# A helical minibinder against a DUF4890 protein

The target is a DUF4890 domain-containing protein from Cytophagales. The binding site is largely helical, with a few loop segments, and mixes methionines with lysines and arginines. The binder is an acidic, 63-residue chain of two helices joined by a short loop.

Target: MKRTLLIAAIFSLTIFAVSAQRGHQKTMQSPEERAEKMTSKMTEQLELSEDQKKQIYQINLENATKRQAEMEARKEEMQAKRTAMMEKNKDQQEQIEAVLTPEQKTKWMELKDENREKRNTIRDARQNPDREKFQQRRKRPSRDK

Starting binder: SLEELEEEFDEMFDDMEEEMEELLEENADDPEELEEIDEYFMEKFDEMWDEYFNAMVEAMFSQ

Predicted structure:
């Protein structure tokens, strides 16, 4: 069986169905839970003694803890990028607004709201499980940026 | 193989990071959407990690 293709299909379907999962809380398995699952499977397949099971669990726990830290580090890098983007955008908006009259600022806010409402956003996809409303969305060109 | 699963996971994770960055740039003028993008992808990264781990456990002992 081609496990690689099955995993890819599962990830693709999960991403596609995310709007139906609005408000879903994060439920990541802990390193302890992962170590227990792996050790239990090894015990079943290898018929581990209780002493072997205890030693294997500690090895699996150490590995699960290291991989968790690696995953969290990658997530932190992405969150830092978001924070930097928010700060740059805030600074740019403040500079623009400092040049505008009150009437121009009002119009500016209206234009931004109109443009935002036209975008296909995650916020809207999460609130509208009926994806047919978003079928009008153009496919992204192959050219990035 | 277990190495192929790990490579596939890393590639999928990298692809999702790139998609996240593109959406952040596209919506840089919308702070509320930036938070939604962050929450969505953090949840997806966690889900992908759990799915990968479960697949690793099953693949390790399948035949």
């Amino acid at each position: 069986m081609k496990r690689t293709l099955l995993i890819a299909a599962i990830f693709s379907l999960t991403i596609f169905a995310v709007s139906a999962q609005r408000g879903h809380q994060k439920t990541m398995q802990s390193p302890e839970e992962r170590a227990e699952k792996m050790t239990s499977k090894m015990t079943e397949q290898l018929e581990l003694s209780e002493d072997q099971k205890k030693q294997i669990y500690q090895i699996n726990l150490e590995n699960a803890t290291k991989r968790q830290a690696e995953m969290e580090a990658r997530k932190e890098e992405m969150q830092a990028k978001r924070t930097a983007m928010m700060e740059k955008n805030k600074d740019q908006q403040e500079q623009i607004e400092a040049v505008l009259t009150p009437e121009q600022k009002t119009k500016w806010m209206e234009l931004k709201d109109e443009n935002r409402e036209k975008r296909n956003t995650i916020r809207d996809a999460r609130q509208n499980p009926d994806r047919e409303k978003f079928q009008q969305r153009r496919k992204r060109p192959s050219r990035d940026k | 193989s277990l190495e192929e699963l790990e490579e596939e996971f890393d590639e999928m994770f990298d692809d999702m990071e790139e998609e996240m960055e593109e959406l952040l740039e596209e919506n840089a003028d919308d702070p509320e959407e930036l938070e939604e993008i962050d929450e969505y992808f953090m949840e997806k990264f966690d889900e992908m990690w759990d799915e990968y781990f479960n697949a690793m456990v099953e693949a390790m002992f399948s035949q």

All structures and binding changes here come from computation, and none was measured at the bench. Each variant is compared with its parent, the best design up to that point, and every swap is in the binder.

## The loop and the start of the second helix

For p.Leu23Val + p.Asp30Gln + p.Glu36Ser, the predicted binding outlook is negative. Loop residue Asp30 and nearby Glu36 form salt bridges with target Arg123 and Arg126, respectively, and their neutral replacements lose them. Val23 only grazes those arginines. The binder shifts, and its Glu33 loses hydrogen bonds to the target backbone. Removing acids from this basic patch is a plausible cause.

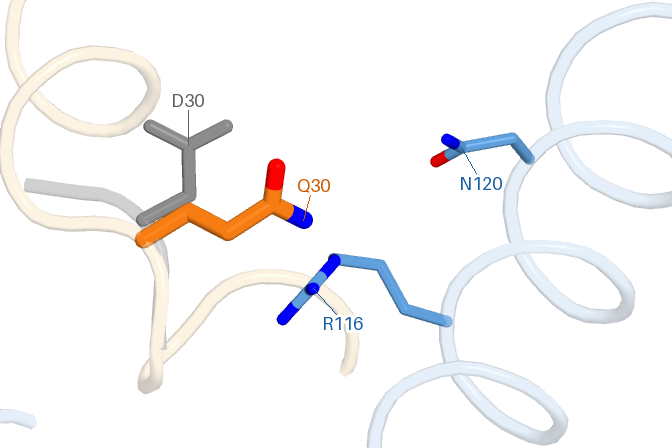
The p.Asp30Gln swap near target Arg116 and Asn120, with the old binder overlaid on the new pose, the old side chain gray, the new one orange and target residues blue. Dashes in these pictures mark polar contacts in a single prediction; the discussion ignores those that don't recur across predictions.

Predicted affinity following p.Asp38Val turns out higher. In the second helix, Asp38 rests against target Arg82 without a salt bridge, whereas valine also reaches target Met78 and Gln79. A small nonpolar side chain seems to suit these greasy surroundings, enough to outweigh the salt bridges that binder Asp14 and Glu17 lose with target Arg74. This variant becomes the parent.

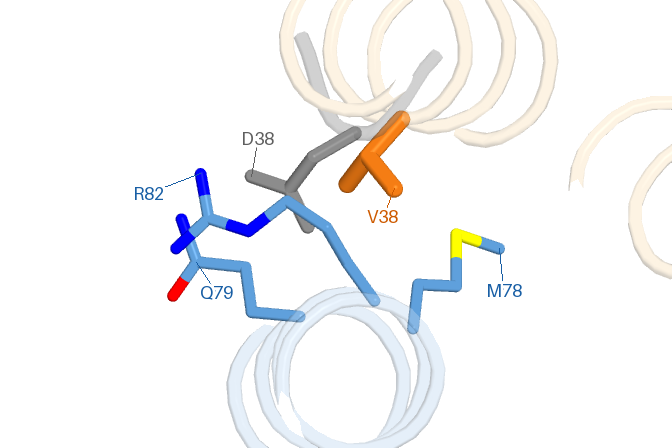
The p.Asp38Val swap with target Met78, Gln79 and Arg82.

What p.Leu34Lys + p.Asp46Glu + p.Glu47Arg produces in the model is weaker binding. Lys34 keeps the leucine's contacts with target Arg82 and Met86, Glu46 keeps the salt bridge to target Lys75, and Arg47 finds no lasting partner. So little changes that the contacts hardly explain the result, though added positive charge may sit poorly against a basic site.

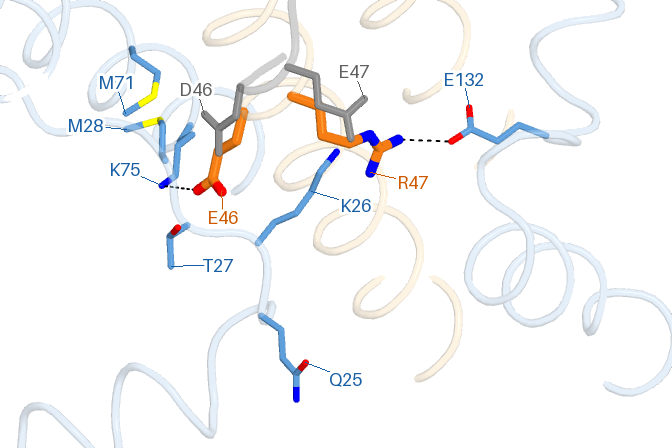
The p.Asp46Glu and p.Glu47Arg swaps, with target residues including Thr27, Met28 and Lys75.

If we introduce p.Glu19Tyr + p.Glu36Ile + p.Phe41Ile, we expect looser binding. Tyr19, in the first helix, gains packing on target Phe134 and Ile36 on target Arg126, while position 41 stays marginal. But the binder moves, taking its Val38 off target Met78 and bringing its Lys44 near the like charge of target Arg131. Those costs may exceed the gains.

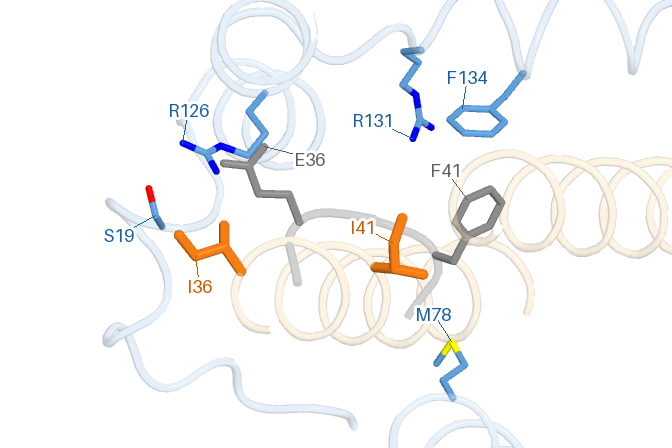
The p.Glu36Ile and p.Phe41Ile swaps, with target residues including Met78, Arg126 and Phe134.

With p.Glu17Met + p.Asp29Asn + p.Leu34His, binding is expected to decrease. Met17 replaces an acid uncomfortably close to target Glu77 and packs well, but Asn29 gives up the loop's salt bridge to target Arg119. His34 trades target Met86 for Met85, and in the shifted pose binder Val38 again leaves target Met78. The blame cannot be assigned to one swap.

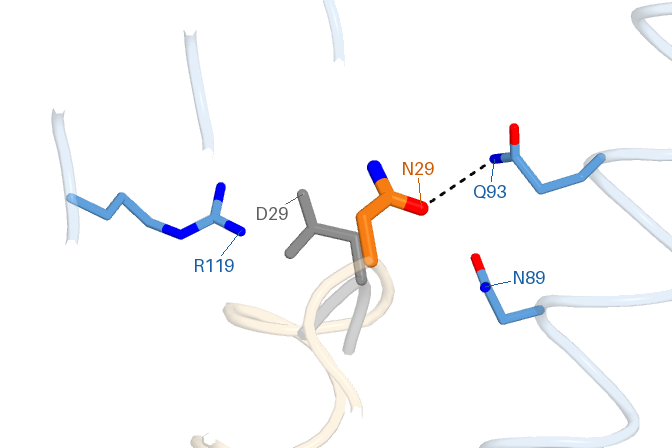
The p.Asp29Asn swap with target Asn89, Gln93 and Arg119.

## The second helix opposite target Met28 and Lys75

In the predictions, p.Leu34Met + p.Phe45Ala + p.Asp46Met appears neutral, so the parent stays. Met34 packs as leucine did. Phe45 lies across target Met71, Arg74, Lys75 and Met78, of which alanine retains only Met71, and Met46 loses the salt bridge to target Lys75. Either these contacts matter little or gains elsewhere offset them, such as binder Glu17 pairing again with target Arg74.

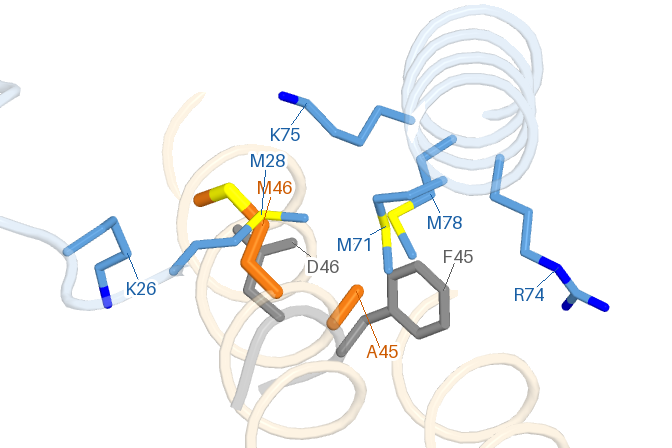
The p.Asp46Met and p.Phe45Ala swaps, with target residues including Met28, Met71, Arg74 and Lys75.

The modelled outlook for p.Glu33Asp + p.Asp46Asn + p.Met48Tyr is negative. The shorter Asp33 still pairs with target Arg123 but no longer packs against it. Asn46 exchanges the salt bridge to target Lys75 for a hydrogen bond, and position 48 has no steady contact either way. The pose shifts, perhaps because the reach of Glu33 matters as well as its charge.

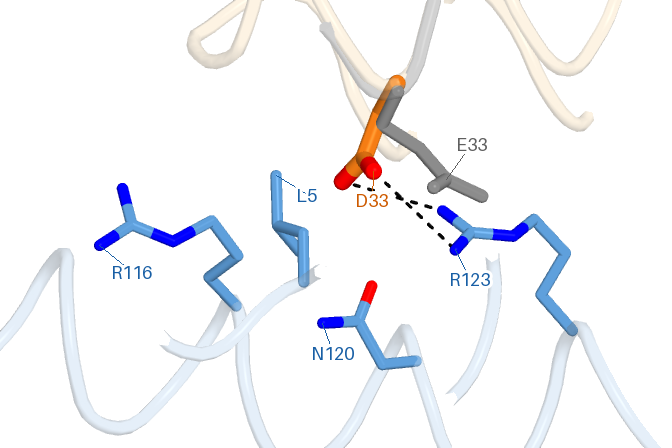
The p.Glu33Asp swap, with the old binder overlaid on the new pose and target residues including Arg116, Asn120 and Arg123.

After p.Leu34Ile + p.Glu43Ser + p.Asp50Asn, computed affinity is lower. Ile34 keeps the same partners, and position 43 has none. Asn50 still hydrogen-bonds to the target's loop backbone but loses the aspartate's packing on target Met28 and Gln29 and its salt bridge to target Arg34. That loss is a likely contributor, along with a shift that pulls binder Val38 from target Met78 and Gln79.

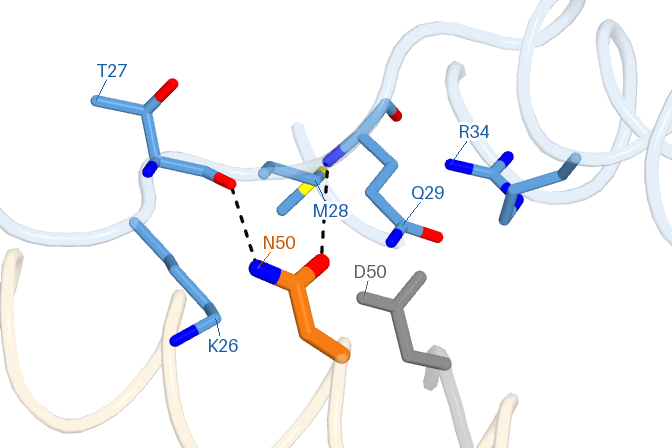
The p.Asp50Asn swap, with target residues including Thr27, Met28, Gln29 and Arg34.

The combination p.Glu26Leu + p.Glu35Gln + p.Phe45Ala yields tighter predicted binding. At the end of the first helix, where Glu26 had no steady partner, Leu26 hydrogen-bonds to target Arg119 through its backbone, so any benefit may lie in positioning the chain. Gln35, like the glutamate, just brushes target Arg82. Ala45 sheds most of the ring's packing, again suggesting that the ring is dispensable. All three swaps carry forward.

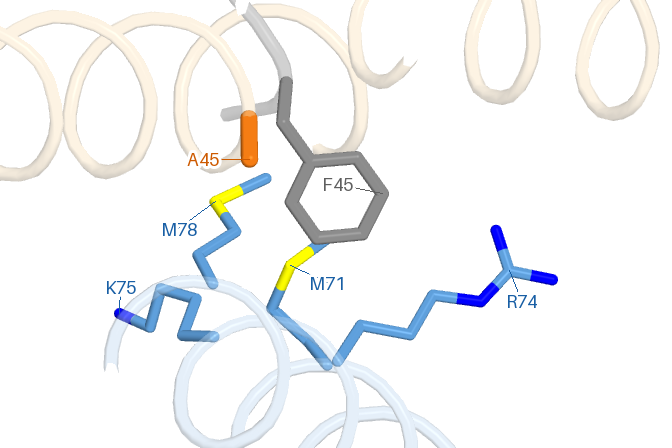
The p.Phe45Ala swap with target Met71, Arg74, Lys75 and Met78.

Introduce p.Met20Phe + p.Met42Tyr + p.Asp50Gln, and the model gives looser binding. Phe20 adds target Lys81 to its Met78 contact. Tyr42 hydrogen-bonds to the backbone of target Lys75 but leaves target Gln79, and Gln50 holds target Gln29 without the salt bridge to Arg34. The binder's loop region also loses links to target Arg119 and Arg123, so several causes are possible.

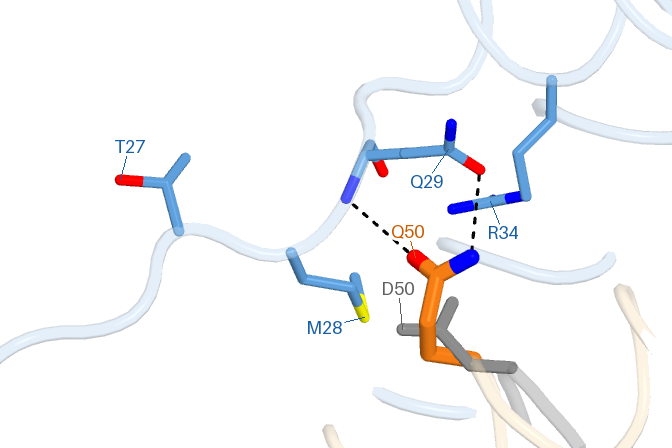
The p.Asp50Gln swap with target Thr27, Met28, Gln29 and Arg34.

## Aromatic positions along both helices

With p.Phe9Tyr, binding is expected to stay level, and the parent is kept. Neither ring has a steady target contact at this early position in the first helix. Although the pose shifts, the added hydroxyl seems to have little to gain or disturb.

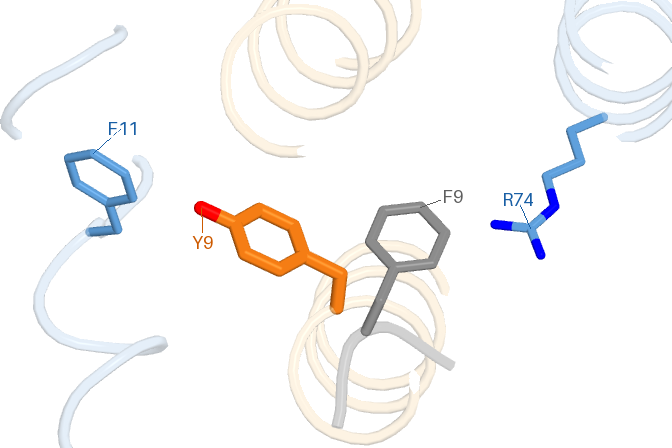
The p.Phe9Tyr swap with target Phe11 and Arg74.

On its own, p.Met42Tyr appears to compromise predicted binding. Methionine packs against target Lys75 and Gln79, while tyrosine keeps only Lys75. The binder shifts, loosening its Ala28 from target Asn89 and its Glu33 from target Thr121 and Ile122. A rigid ring probably fits less well than a flexible chain here, which may also help explain the earlier variant carrying Tyr42.

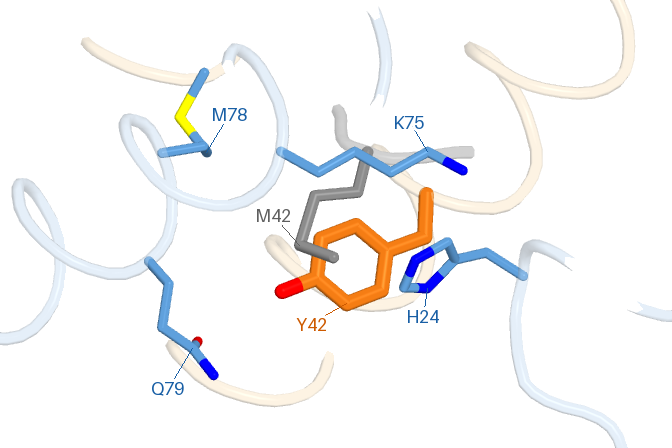
The p.Met42Tyr swap with target His24, Lys75, Met78 and Gln79.

For p.Phe13His + p.Met42Leu + p.Phe61Tyr, the computed outlook is unfavorable. His13 hydrogen-bonds to target Arg74 but abandons target Met71 and Met78, while Leu42 preserves the methionine's contacts and adds Met78. Near the binder's C terminus, Tyr61 loses target Met38 and Met42. Both phenylalanines thus become more polar and lose methionine packing, a reasonable explanation for the decline.

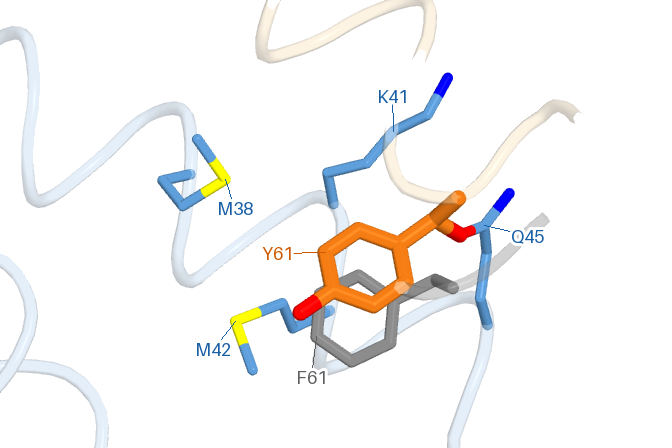
The p.Phe61Tyr swap with target Met38, Lys41, Met42 and Gln45.

Predicted affinity comes out lower for p.Met20Phe + p.Asp50Gln + p.Phe53Trp. Phe20 again reaches target Lys81, Gln50 replaces the salt bridge to target Arg34 with a hydrogen bond, and Trp53 trades target Lys37 for Met38. In the shifted pose, binder Leu34 leaves target Met86. Extra bulk, the lost charge pair or both could be responsible.

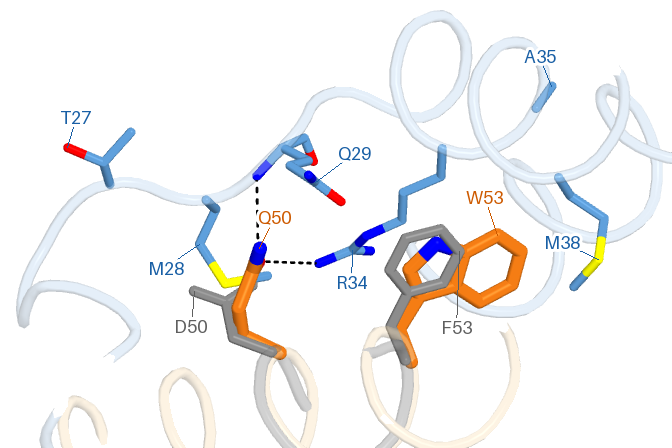
The p.Asp50Gln and p.Phe53Trp swaps, with the old binder overlaid on the new pose and target residues including Gln29, Arg34 and Met38.

## The charged surfaces of both helices

The model leaves binding essentially unaltered by p.Glu25Asn + p.Glu39Leu + p.Ala45Thr, and the parent stands. Asn25 loosens a contact with target Met85, Leu39 drops a marginal one with target Arg126, and Thr45 gains packing on target Lys75. These modest changes may simply cancel.

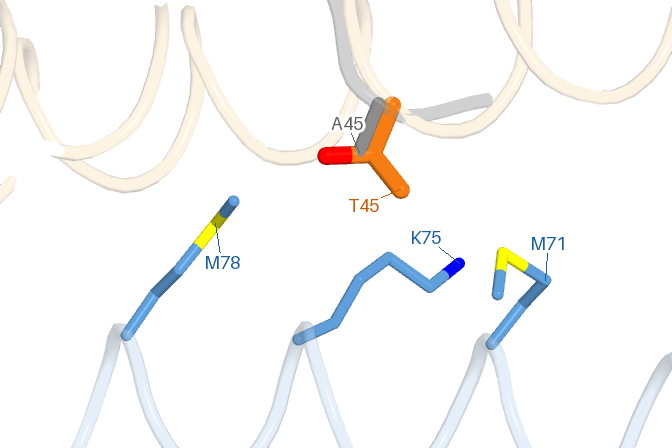
The p.Ala45Thr swap with target Met71, Lys75 and Met78.

If we introduce p.Glu22Arg + p.Trp49Asp + p.Asp50Gln, the prediction is tighter binding. Position 22 has no steady partner before or after. Trp49 packs on target Arg67 and Met71, whereas Asp49 keeps Met71 and forms salt bridges with both target Arg34 and Arg67. Gln50 retains its hold on the target loop and hydrogen-bonds to Arg34. Unlike the earlier Gln50 variants, this one supplies a neighboring acid to take over the charge pair, which may be the difference. It becomes the parent.

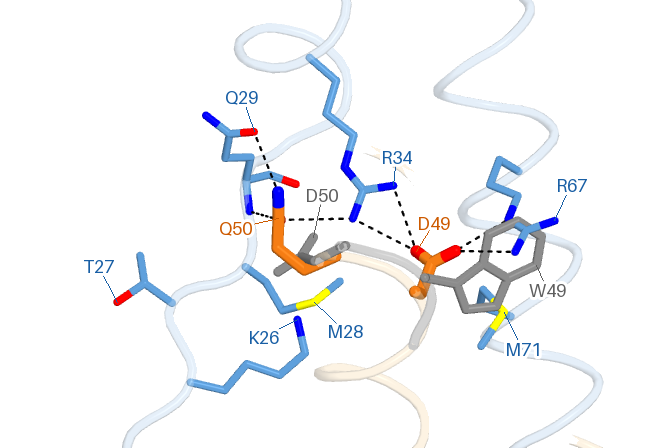
The p.Asp50Gln and p.Trp49Asp swaps, with target residues including Gln29, Arg34, Arg67 and Met71.

With p.Leu24Glu + p.Glu33Arg + p.Phe61Tyr, binding is expected to fall sharply. Glu24 moves from target Lys81 to Arg82, and Tyr61 again loses target Met38 and Met42. Glu33 had packed on target Thr121 and Ile122, hydrogen-bonded to the backbone of Ile122 and Arg123, and paired with the Arg123 side chain. Arginine loses nearly all of this, and as the pose shifts, binder Glu36 and Tyr40 leave target Ile122. The charge reversal is the leading suspect, though it is not tested alone.

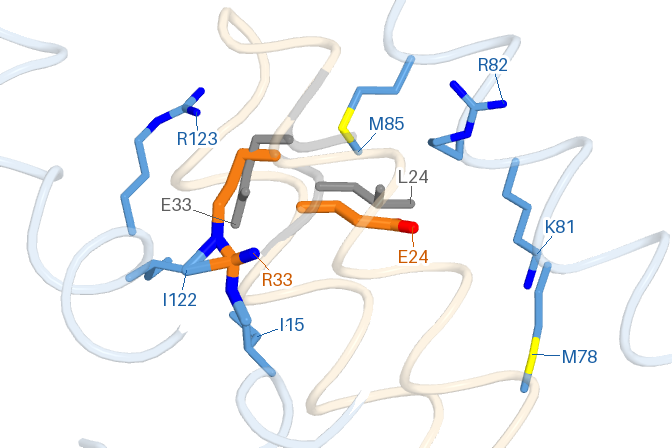
The p.Glu33Arg and p.Leu24Glu swaps, with target residues including Lys81, Arg82, Ile122 and Arg123.

## What the target wants

The best design carries p.Glu22Arg + p.Glu26Leu + p.Glu35Gln + p.Asp38Val + p.Phe45Ala + p.Trp49Asp + p.Asp50Gln. Its modelled interface is confident, and its predicted binding is far better than the starting binder's.

Final binder: SLEELEEEFDEMFDDMEEEMERLLELNADDPEELQEIVEYFMEKADEMDQEYFNAMVEAMFSQ

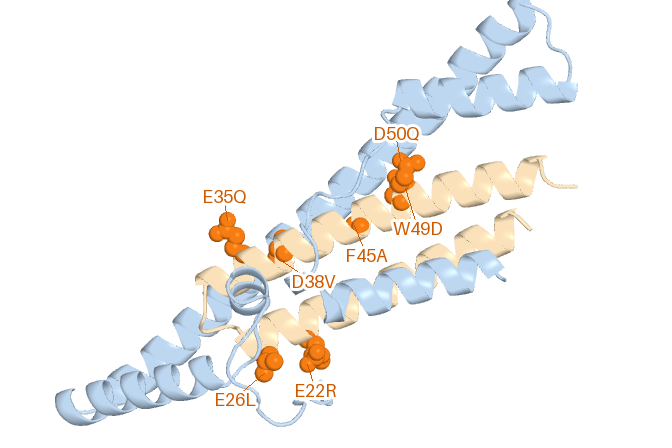
The final complex, with the target pale blue, the binder pale orange and side chains that differ from the start as orange spheres.

The predictions favor well-placed acids facing the target's arginines. Binder Asp29, Asp30, Glu33 and Glu36 engage target Arg119, Arg123 and Arg126, while binder Asp49 bridges target Arg34 and Arg67, with Gln50 hydrogen-bonding alongside.

Against the target's methionines, they favor nonpolar side chains: a small valine at binder position 38, leucine or methionine at 34, a flexible methionine at 42, and phenylalanine at 13 and 61. Binder position 45 can be small, and position 9 accepts tyrosine as well as phenylalanine.

The clearest thing to avoid is tyrosine at binder position 42. On evidence from combined swaps, the predictions also disfavor shortening or reversing the charge of Glu33, neutralizing the loop's acids, putting polar rings at 13 or 61, and removing the acid at 50 without supplying one at 49.